The site on this BC1872 family protein from Bacillaceae mixes greasy and charged chemistry: isoleucines and tyrosines lie on strands and loops among several acidic side chains. A minibinder has to cover the nonpolar surface while accommodating the polar groups beside it. The structures discussed here were predicted, and all binding outcomes were computed from their interfaces rather than measured.

Target sequence: MNIRKIECLIAENVFGWKTTYYQNIDIISAFTEDEEISIPDHFSPTSDITDSWKVIKELRYKGIYVTIDSMNCTVTAFVMKEDQTPPYNYRSTLATEQCESIEMNDLPLKICLVALKSLGVNVEGIVT

Starting binder, 64 residues: SIEHMSPSFQVVFLRRIREHPPEHRATAEKFFDENEGKSDEEIAAAILADPEISDIAESVLAQQ

Here is the predicted structure of the unmutated complex.
């Protein structure tokens, strides 16, 4: 799993930030609206649940909604669609991720993966 | 050049030098001990004002 690549993709595709990876010290420079920050030192959406919530919030501004199912340990991204017949509004699933255990310790990572997939970003080569 | 980085990023960049590459660890540790309790802006100014520290940061940046 290439965590830094996932983080670059989140910064770029969810937030629209320009990123630079410094491989010799293993950090990412990200240019936010306000300032240049470090991933993971200032923003760590793959490991910090508070930062992963910022990803969910940004998706909501794009009209993409996220649910977390604690019974099945899944994370689902969807959009709402309208129909002229009942049910007039329904969910259209974009992506689903499964946490690896009931502890859901990988929940921040799965939020990031579902976010990228919901935006049409191919993560297949990154997650293996 | 490190002077174009934000203050917050300059501080993190120098902290990471302690870990990768480790040959600068003692110098970086001493620098942060001497600047304990300062803001990122104050520490960043100290980095830029210290030729030994700024030369280390520039050499690491050049290795990219």
């Amino acid at each position: 799993m290439n965590i830094r690549k996932i983080e670059c993709l989140i910064a770029e595709n969810v937030f629209g930030w320009k990123t630079t990876y410094y491989q010799n010290i293993d950090i990412i420079s990200a240019f936010t609206e306000d300032e240049e920050i470090s991933i993971p030192d200032h923003f760590s959406p793959t490991s910090d649940i508070t930062d992963s919530w910022k990803v969910i919030k940004e998706l909501r501004y794009k009209g993409i909604y996220v649910t977390i199912d604690s019974m099945n340990c899944t994370v689902t991204a969807f959009v709402m669609k309208e129909d002229q017949t009942p049910p007039y509004n329904y969910r259209s699933t974009l992506a689903t991720e499964q946490c690896e255990s009931i502890e859901m310790n990988d929940l921040p990572l799965k939020i990031c993966l579902v976010a990228l997939k919901s935006l049409g970003v191919n993560v297949e080569g990154i997650v293996t | 050049s490190i002077e174009h980085m934000s203050p917050s990023f300059q501080v993190v960049f120098l902290r990471r030098i302690r870990e990768h590459p480790p040959e600068h660890r003692a110098t970086a540790e001493k620098f942060f001990d001497e600047n304990e309790g300062k803001s990122d802006e104050e520490i960043a100014a100290a980095i830029l004002a210290d030729p030994e520290i700024s030369d280390i940061a520039e050499s690491v940046l050049a290795q990219q």

The starting binder presented its first helix to the target. Its Phe9 lay against target Tyr22, Ile27, Ser29 and residues 36 to 38, and its Arg16 formed a salt bridge with target Asp41. In the preceding loop, binder Ser6 hydrogen-bonded to target Glu36, while the binder's tail reached target Tyr22 and Asn24.

The first candidate, S6N with V60F, was predicted to be far inferior to the starting design. Binder Ser6 and Val60 had hydrogen-bonded to target Glu36 and Asn24, respectively. Larger side chains may have crowded these spots, but the variant could not be placed reliably, so the cause remained uncertain.

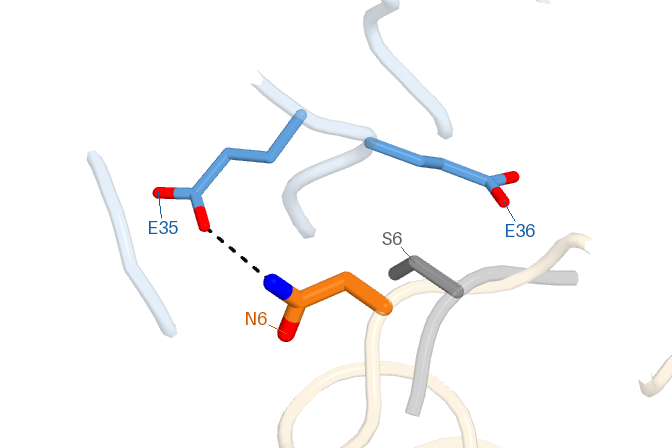
S6N beside target Glu35 and Glu36, with the old side chain gray, the new one orange and target residues blue. Only one of the repeated predictions is pictured each time, with dashes for its possible hydrogen bonds; some don't hold up in repeat predictions, and the text doesn't count them.

With V12A, H20Y and S59K, predicted binding improved, and all three were carried forward. Binder Ala12 still touched target Asp41 but gave up valine's packing on Ser38. Binder Tyr20 covered target Asn24 as well as Ile25, plausibly through its larger ring, while position 59 stayed out of steady contact. No replacement could be credited alone.

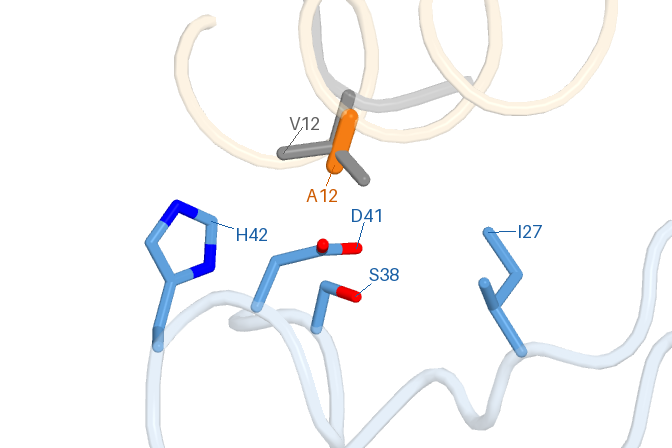
V12A with target Ile27, Ser38, Asp41 and His42.

The M5N and Q64S variant was modelled as severely impaired, with no trustworthy bound arrangement. Binder Met5 had only grazed the target, whereas Gln64 had rested on target Tyr22 and hydrogen-bonded to the Gln23 backbone. Serine may have been too short to do likewise.

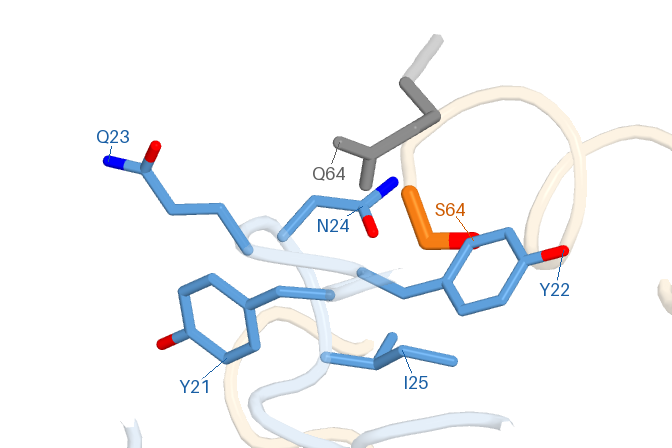
Q64S laid onto the earlier design's pose, with target residues Tyr21 through Ile25.

For P21L with Q64N, computed binding strength was higher, making this the running best. Binder Leu21 reached target Ile25, which proline had not steadily touched. Asn64 preserved glutamine's contacts and added a hydrogen bond to target Asn24. Binder Ile17 and Val60 also settled onto target Ile25, though Val60 lost its bond to Asn24, and Arg16 bonded to the target Asp26 backbone. Fuller burial of that isoleucine probably contributed.

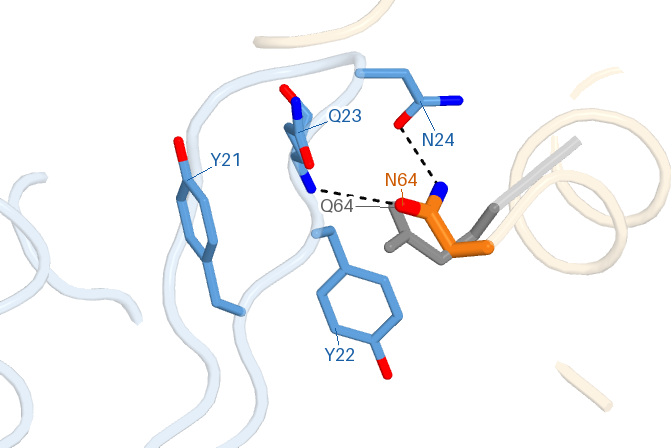
Q64N with target Tyr21, Tyr22, Gln23 and Asn24.

F13L with R16N hurt predicted binding. Binder Leu13 kept target Ile25 but lost the ring's contact with Tyr22. Asn16 still hydrogen-bonded to the target backbone, yet, being short and neutral, surrendered the Asp41 salt bridge and the packing on Pro40. Either loss could have mattered.

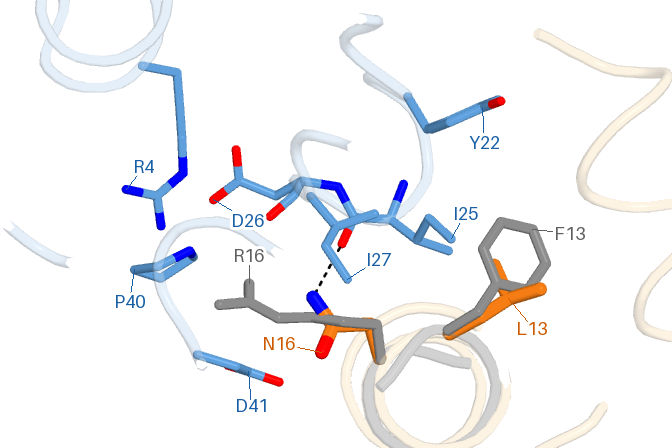
R16N and F13L with target Arg4, Tyr22, Ile25, Asp26, Ile27, Pro40 and Asp41.

The candidate carrying R16M, Y20F and D40Q was expected to lower affinity sharply. Binder Met16 retained nonpolar contact with target Ile25 and Ile27 but none of arginine's polar bonds. Phe20 lacked the hydroxyl with which tyrosine had by then bonded to target Asp26, and binder position 40 stayed off the interface. Binder Arg15 picked up target Asp41, apparently without compensating.

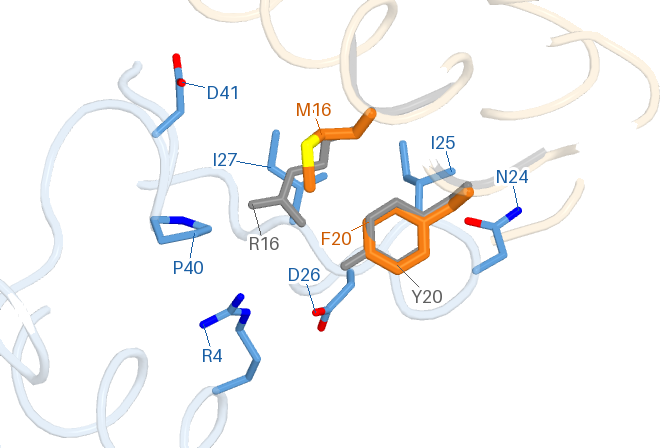
R16M and Y20F with target Arg4, Asn24 through Ile27, Pro40 and Asp41.

S6R, F13M and Y20M made the modelled binder far inferior to the running best. Binder Arg6 traded serine's hydrogen bonds with target Glu36 for one to the Asp34 backbone. Met13 only skimmed the surface, and Met20 could not keep the bond to target Asp26. Binder Arg16 also switched its salt bridge from target Asp41 to Asp26, suggesting that the helix had shifted.

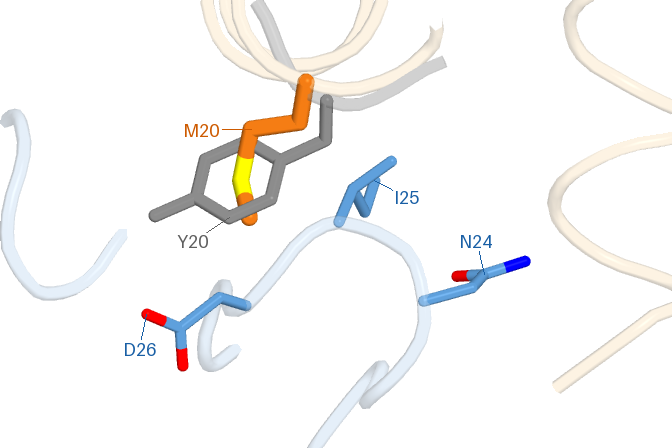
Y20M with target Asn24, Ile25 and Asp26.

With S6T and F13Y, predicted binding suffered badly. Both new side chains kept their predecessors' partners, and binder Val60 merely exchanged packing on target Ile25 for a backbone hydrogen bond to Asn24. These contacts did not explain so large a drop.

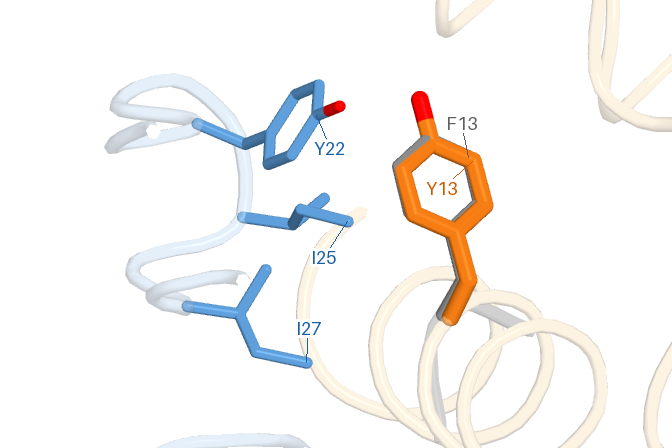
F13Y with target Tyr22, Ile25 and Ile27.

The F9A and A12V variant was computed to be heavily impaired. Binder Phe9 had spanned target Tyr22, residues 27 to 29 and residues 36 to 38, but alanine reached only Ile37. Val12 touched target Asp41, while binder Ser6 lost part of its hold on Glu36. Removing the ring likely emptied the center of the interface.

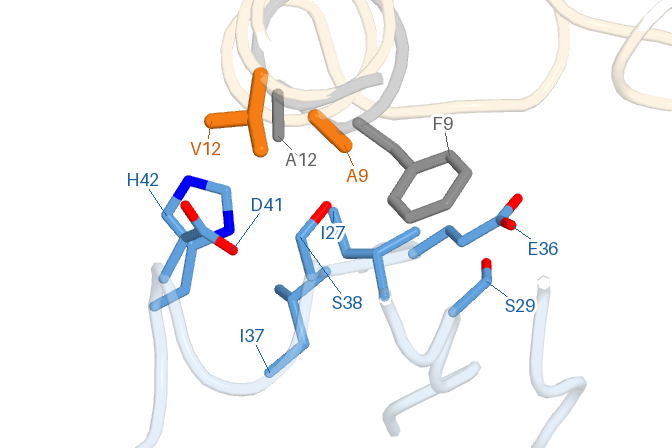
F9A and A12V with target Ile27, Ser29, Glu36, Ile37, Ser38, Asp41 and His42.

For F9V with A57L, expected binding strength was lower than for the running best. Binder Val9 touched only target Glu36 and Ile37, and position 57 made no steady contact before or after. A small branched side chain seemed unable to bridge the strands as the ring had.

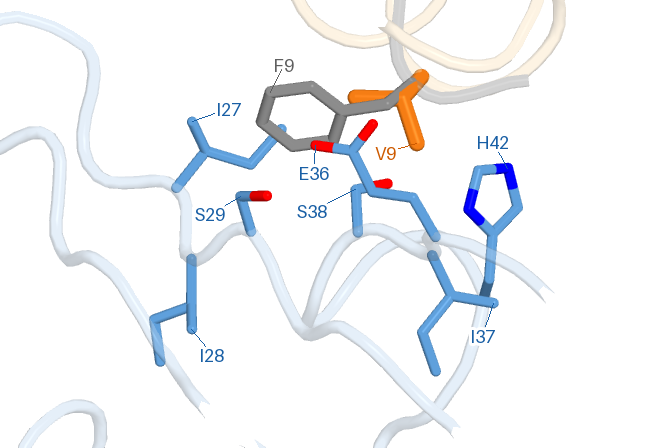
F9V with target Ile27 through Ser29, Glu36 through Ser38, and His42.

S6R, F9I and N64Q together hurt predicted binding greatly. Binder Arg6 won a salt bridge with target Glu35 but abandoned Glu36. Ile9 stayed on target residues 36 to 38 and reached His42, leaving Tyr22 and residues 27 to 29, while Gln64 lost asparagine's hydrogen bonds. Complementary charge apparently could not offset the poorer fit.

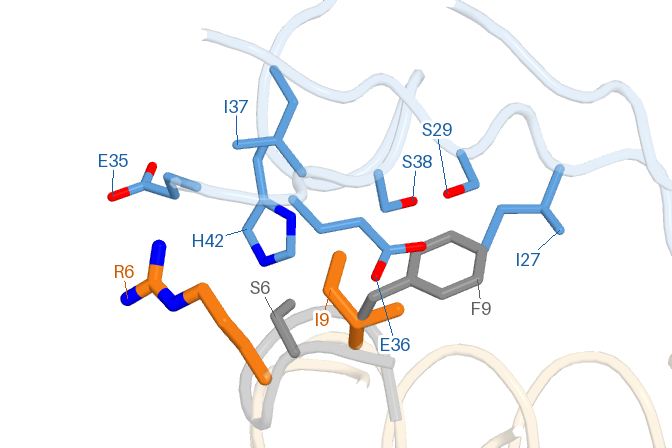
F9I and S6R with target Ile27, Ser29, Glu35 through Ser38, and His42.

I2V with L61K was predicted to enhance affinity and became the running best. Binder position 2 had no steady target contact in either form, and Lys61 only brushed target Tyr22, where leucine had packed. The contacts left the gain unexplained, although lysine's charge might suit a generally acidic target.

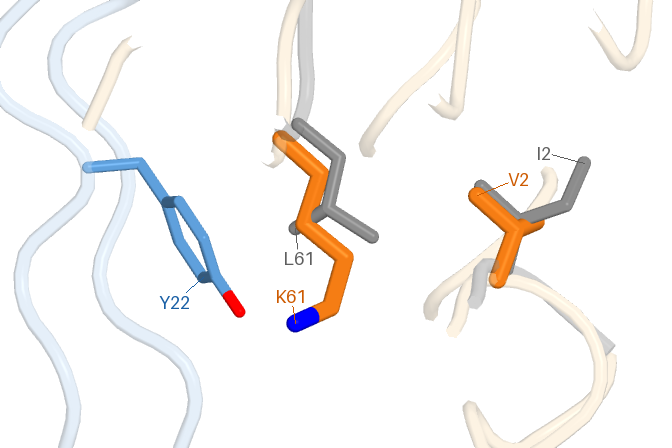
L61K and I2V with target Tyr22.

F9I, R16K and L21F left the modelled binder far inferior to the new running best. Binder Ile9 again missed target Tyr22, Ile27 and Ile28. Lys16 kept the positive charge but neither the Asp41 salt bridge nor the Asp26 backbone bond on the target, hinting that arginine's reach and shape mattered. Binder Phe21 added target Asn24, but Ile17 and Val60 came off target Ile25.

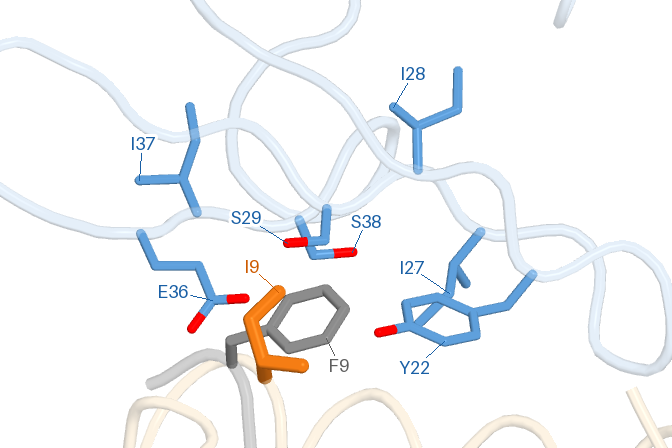
F9I with target Tyr22, Ile27 through Ser29, and Glu36 through Ser38.

With S8K and F13V, computed binding suffered. Binder Lys8 formed a salt bridge with target Glu35 and packed on His42, both of which serine had hardly touched. However, Val13 lost target Tyr22, and binder Ile17 slipped off target Ile25. The lost packing may have outweighed an ion pair at the rim.

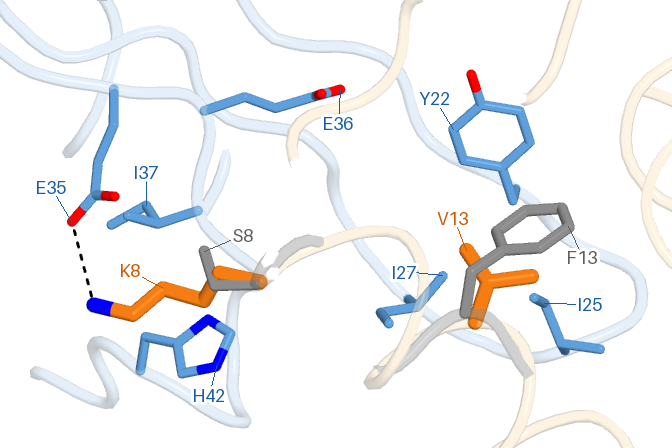
S8K and F13V with target Tyr22, Ile25, Ile27, Glu35 through Ile37, and His42.

The S6N and I17V variant was predicted to be strongly impaired. Binder Asn6 kept its own backbone bond to target Glu36 but lost serine's side-chain bond to that residue's backbone. Val17 still met target Ile25, while binder Phe9 lost target Ile28. Serine's compact geometry may have been important, though the replacements were not separated.

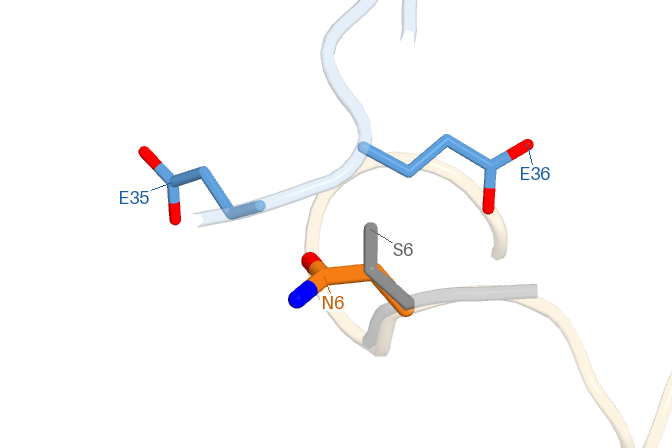
S6N with target Glu35 and Glu36.

For M5R, F9Y and A12L, predicted binding strength was far lower, and no dependable pose emerged. Binder Met5 had been peripheral, but Phe9 had been closely surrounded and Ala12 had sat against target Asp41. Extra polarity or bulk there might have disrupted the fit.

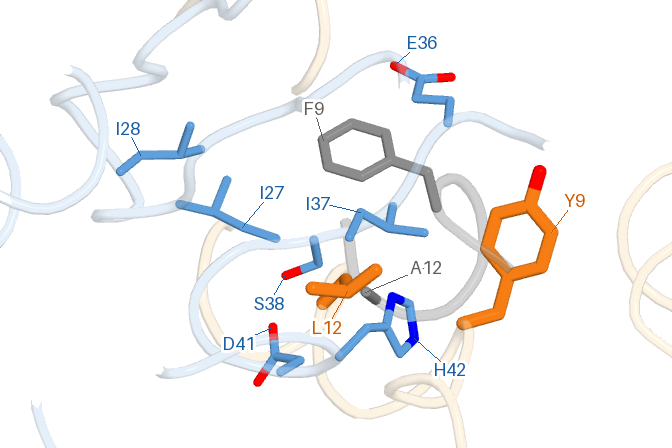
F9Y and A12L laid onto the earlier design's pose, with target Ile27, Ile28, Glu36 through Ser38, Asp41 and His42.

S6H, F13Y and R16V hurt modelled binding severely. Binder His6 packed on target Glu35 and His42, holding Glu36 only through the backbone. Val16 offered no polar bonds, and binder Tyr13 and Phe9 both lost target Tyr22. New hydrogen bonds from binder His4, Ser8 and Lys61 apparently fell short of making up for this.

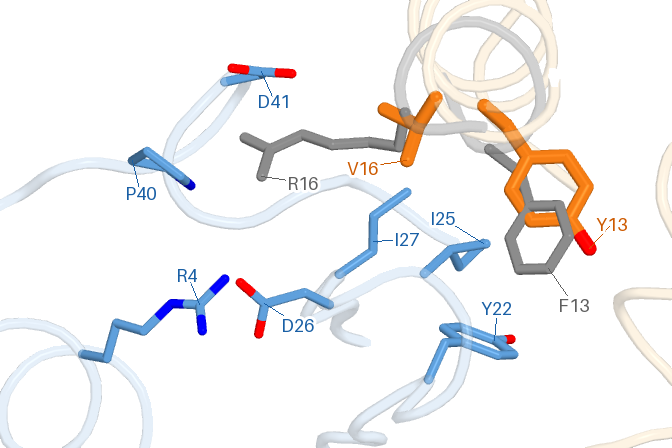
R16V and F13Y with target Arg4, Tyr22, Ile25 through Ile27, Pro40 and Asp41.

The best design overall carried I2V, V12A, H20Y, P21L, S59K, L61K and Q64N. It was predicted to bind far better than the start, with a confidently modelled interface.

Final binder: SVEHMSPSFQVAFLRRIREYLPEHRATAEKFFDENEGKSDEEIAAAILADPEISDIAEKVKAQN

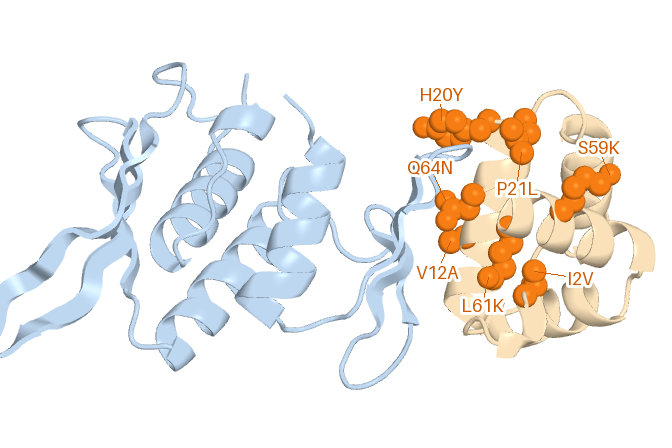
The whole final complex, with the target pale blue, the binder pale orange and side chains that differ from the start as orange spheres.

Since replacements always came in groups, the preferences of individual positions remained inferences. The predictions favored a binder with phenylalanine at 9 to bridge the target's strands, and another at 13 to cover target Tyr22 and Ile25. They favored serine at 6 against target Glu36, and arginine at 16 to link the target's Asp26 backbone and Asp41, despite the like charge of target Arg4 nearby. Binder Ile17, Tyr20, Leu21 and Val60 enclosed target Ile25 with nonpolar surface, alongside a small alanine at 12 and an asparagine at 64 resting on target Tyr22. The changes to avoid, by these predictions, were shrinking or hydroxylating either phenylalanine, enlarging Ser6, replacing Arg16 even with lysine, and trading central packing for salt bridges at the rim.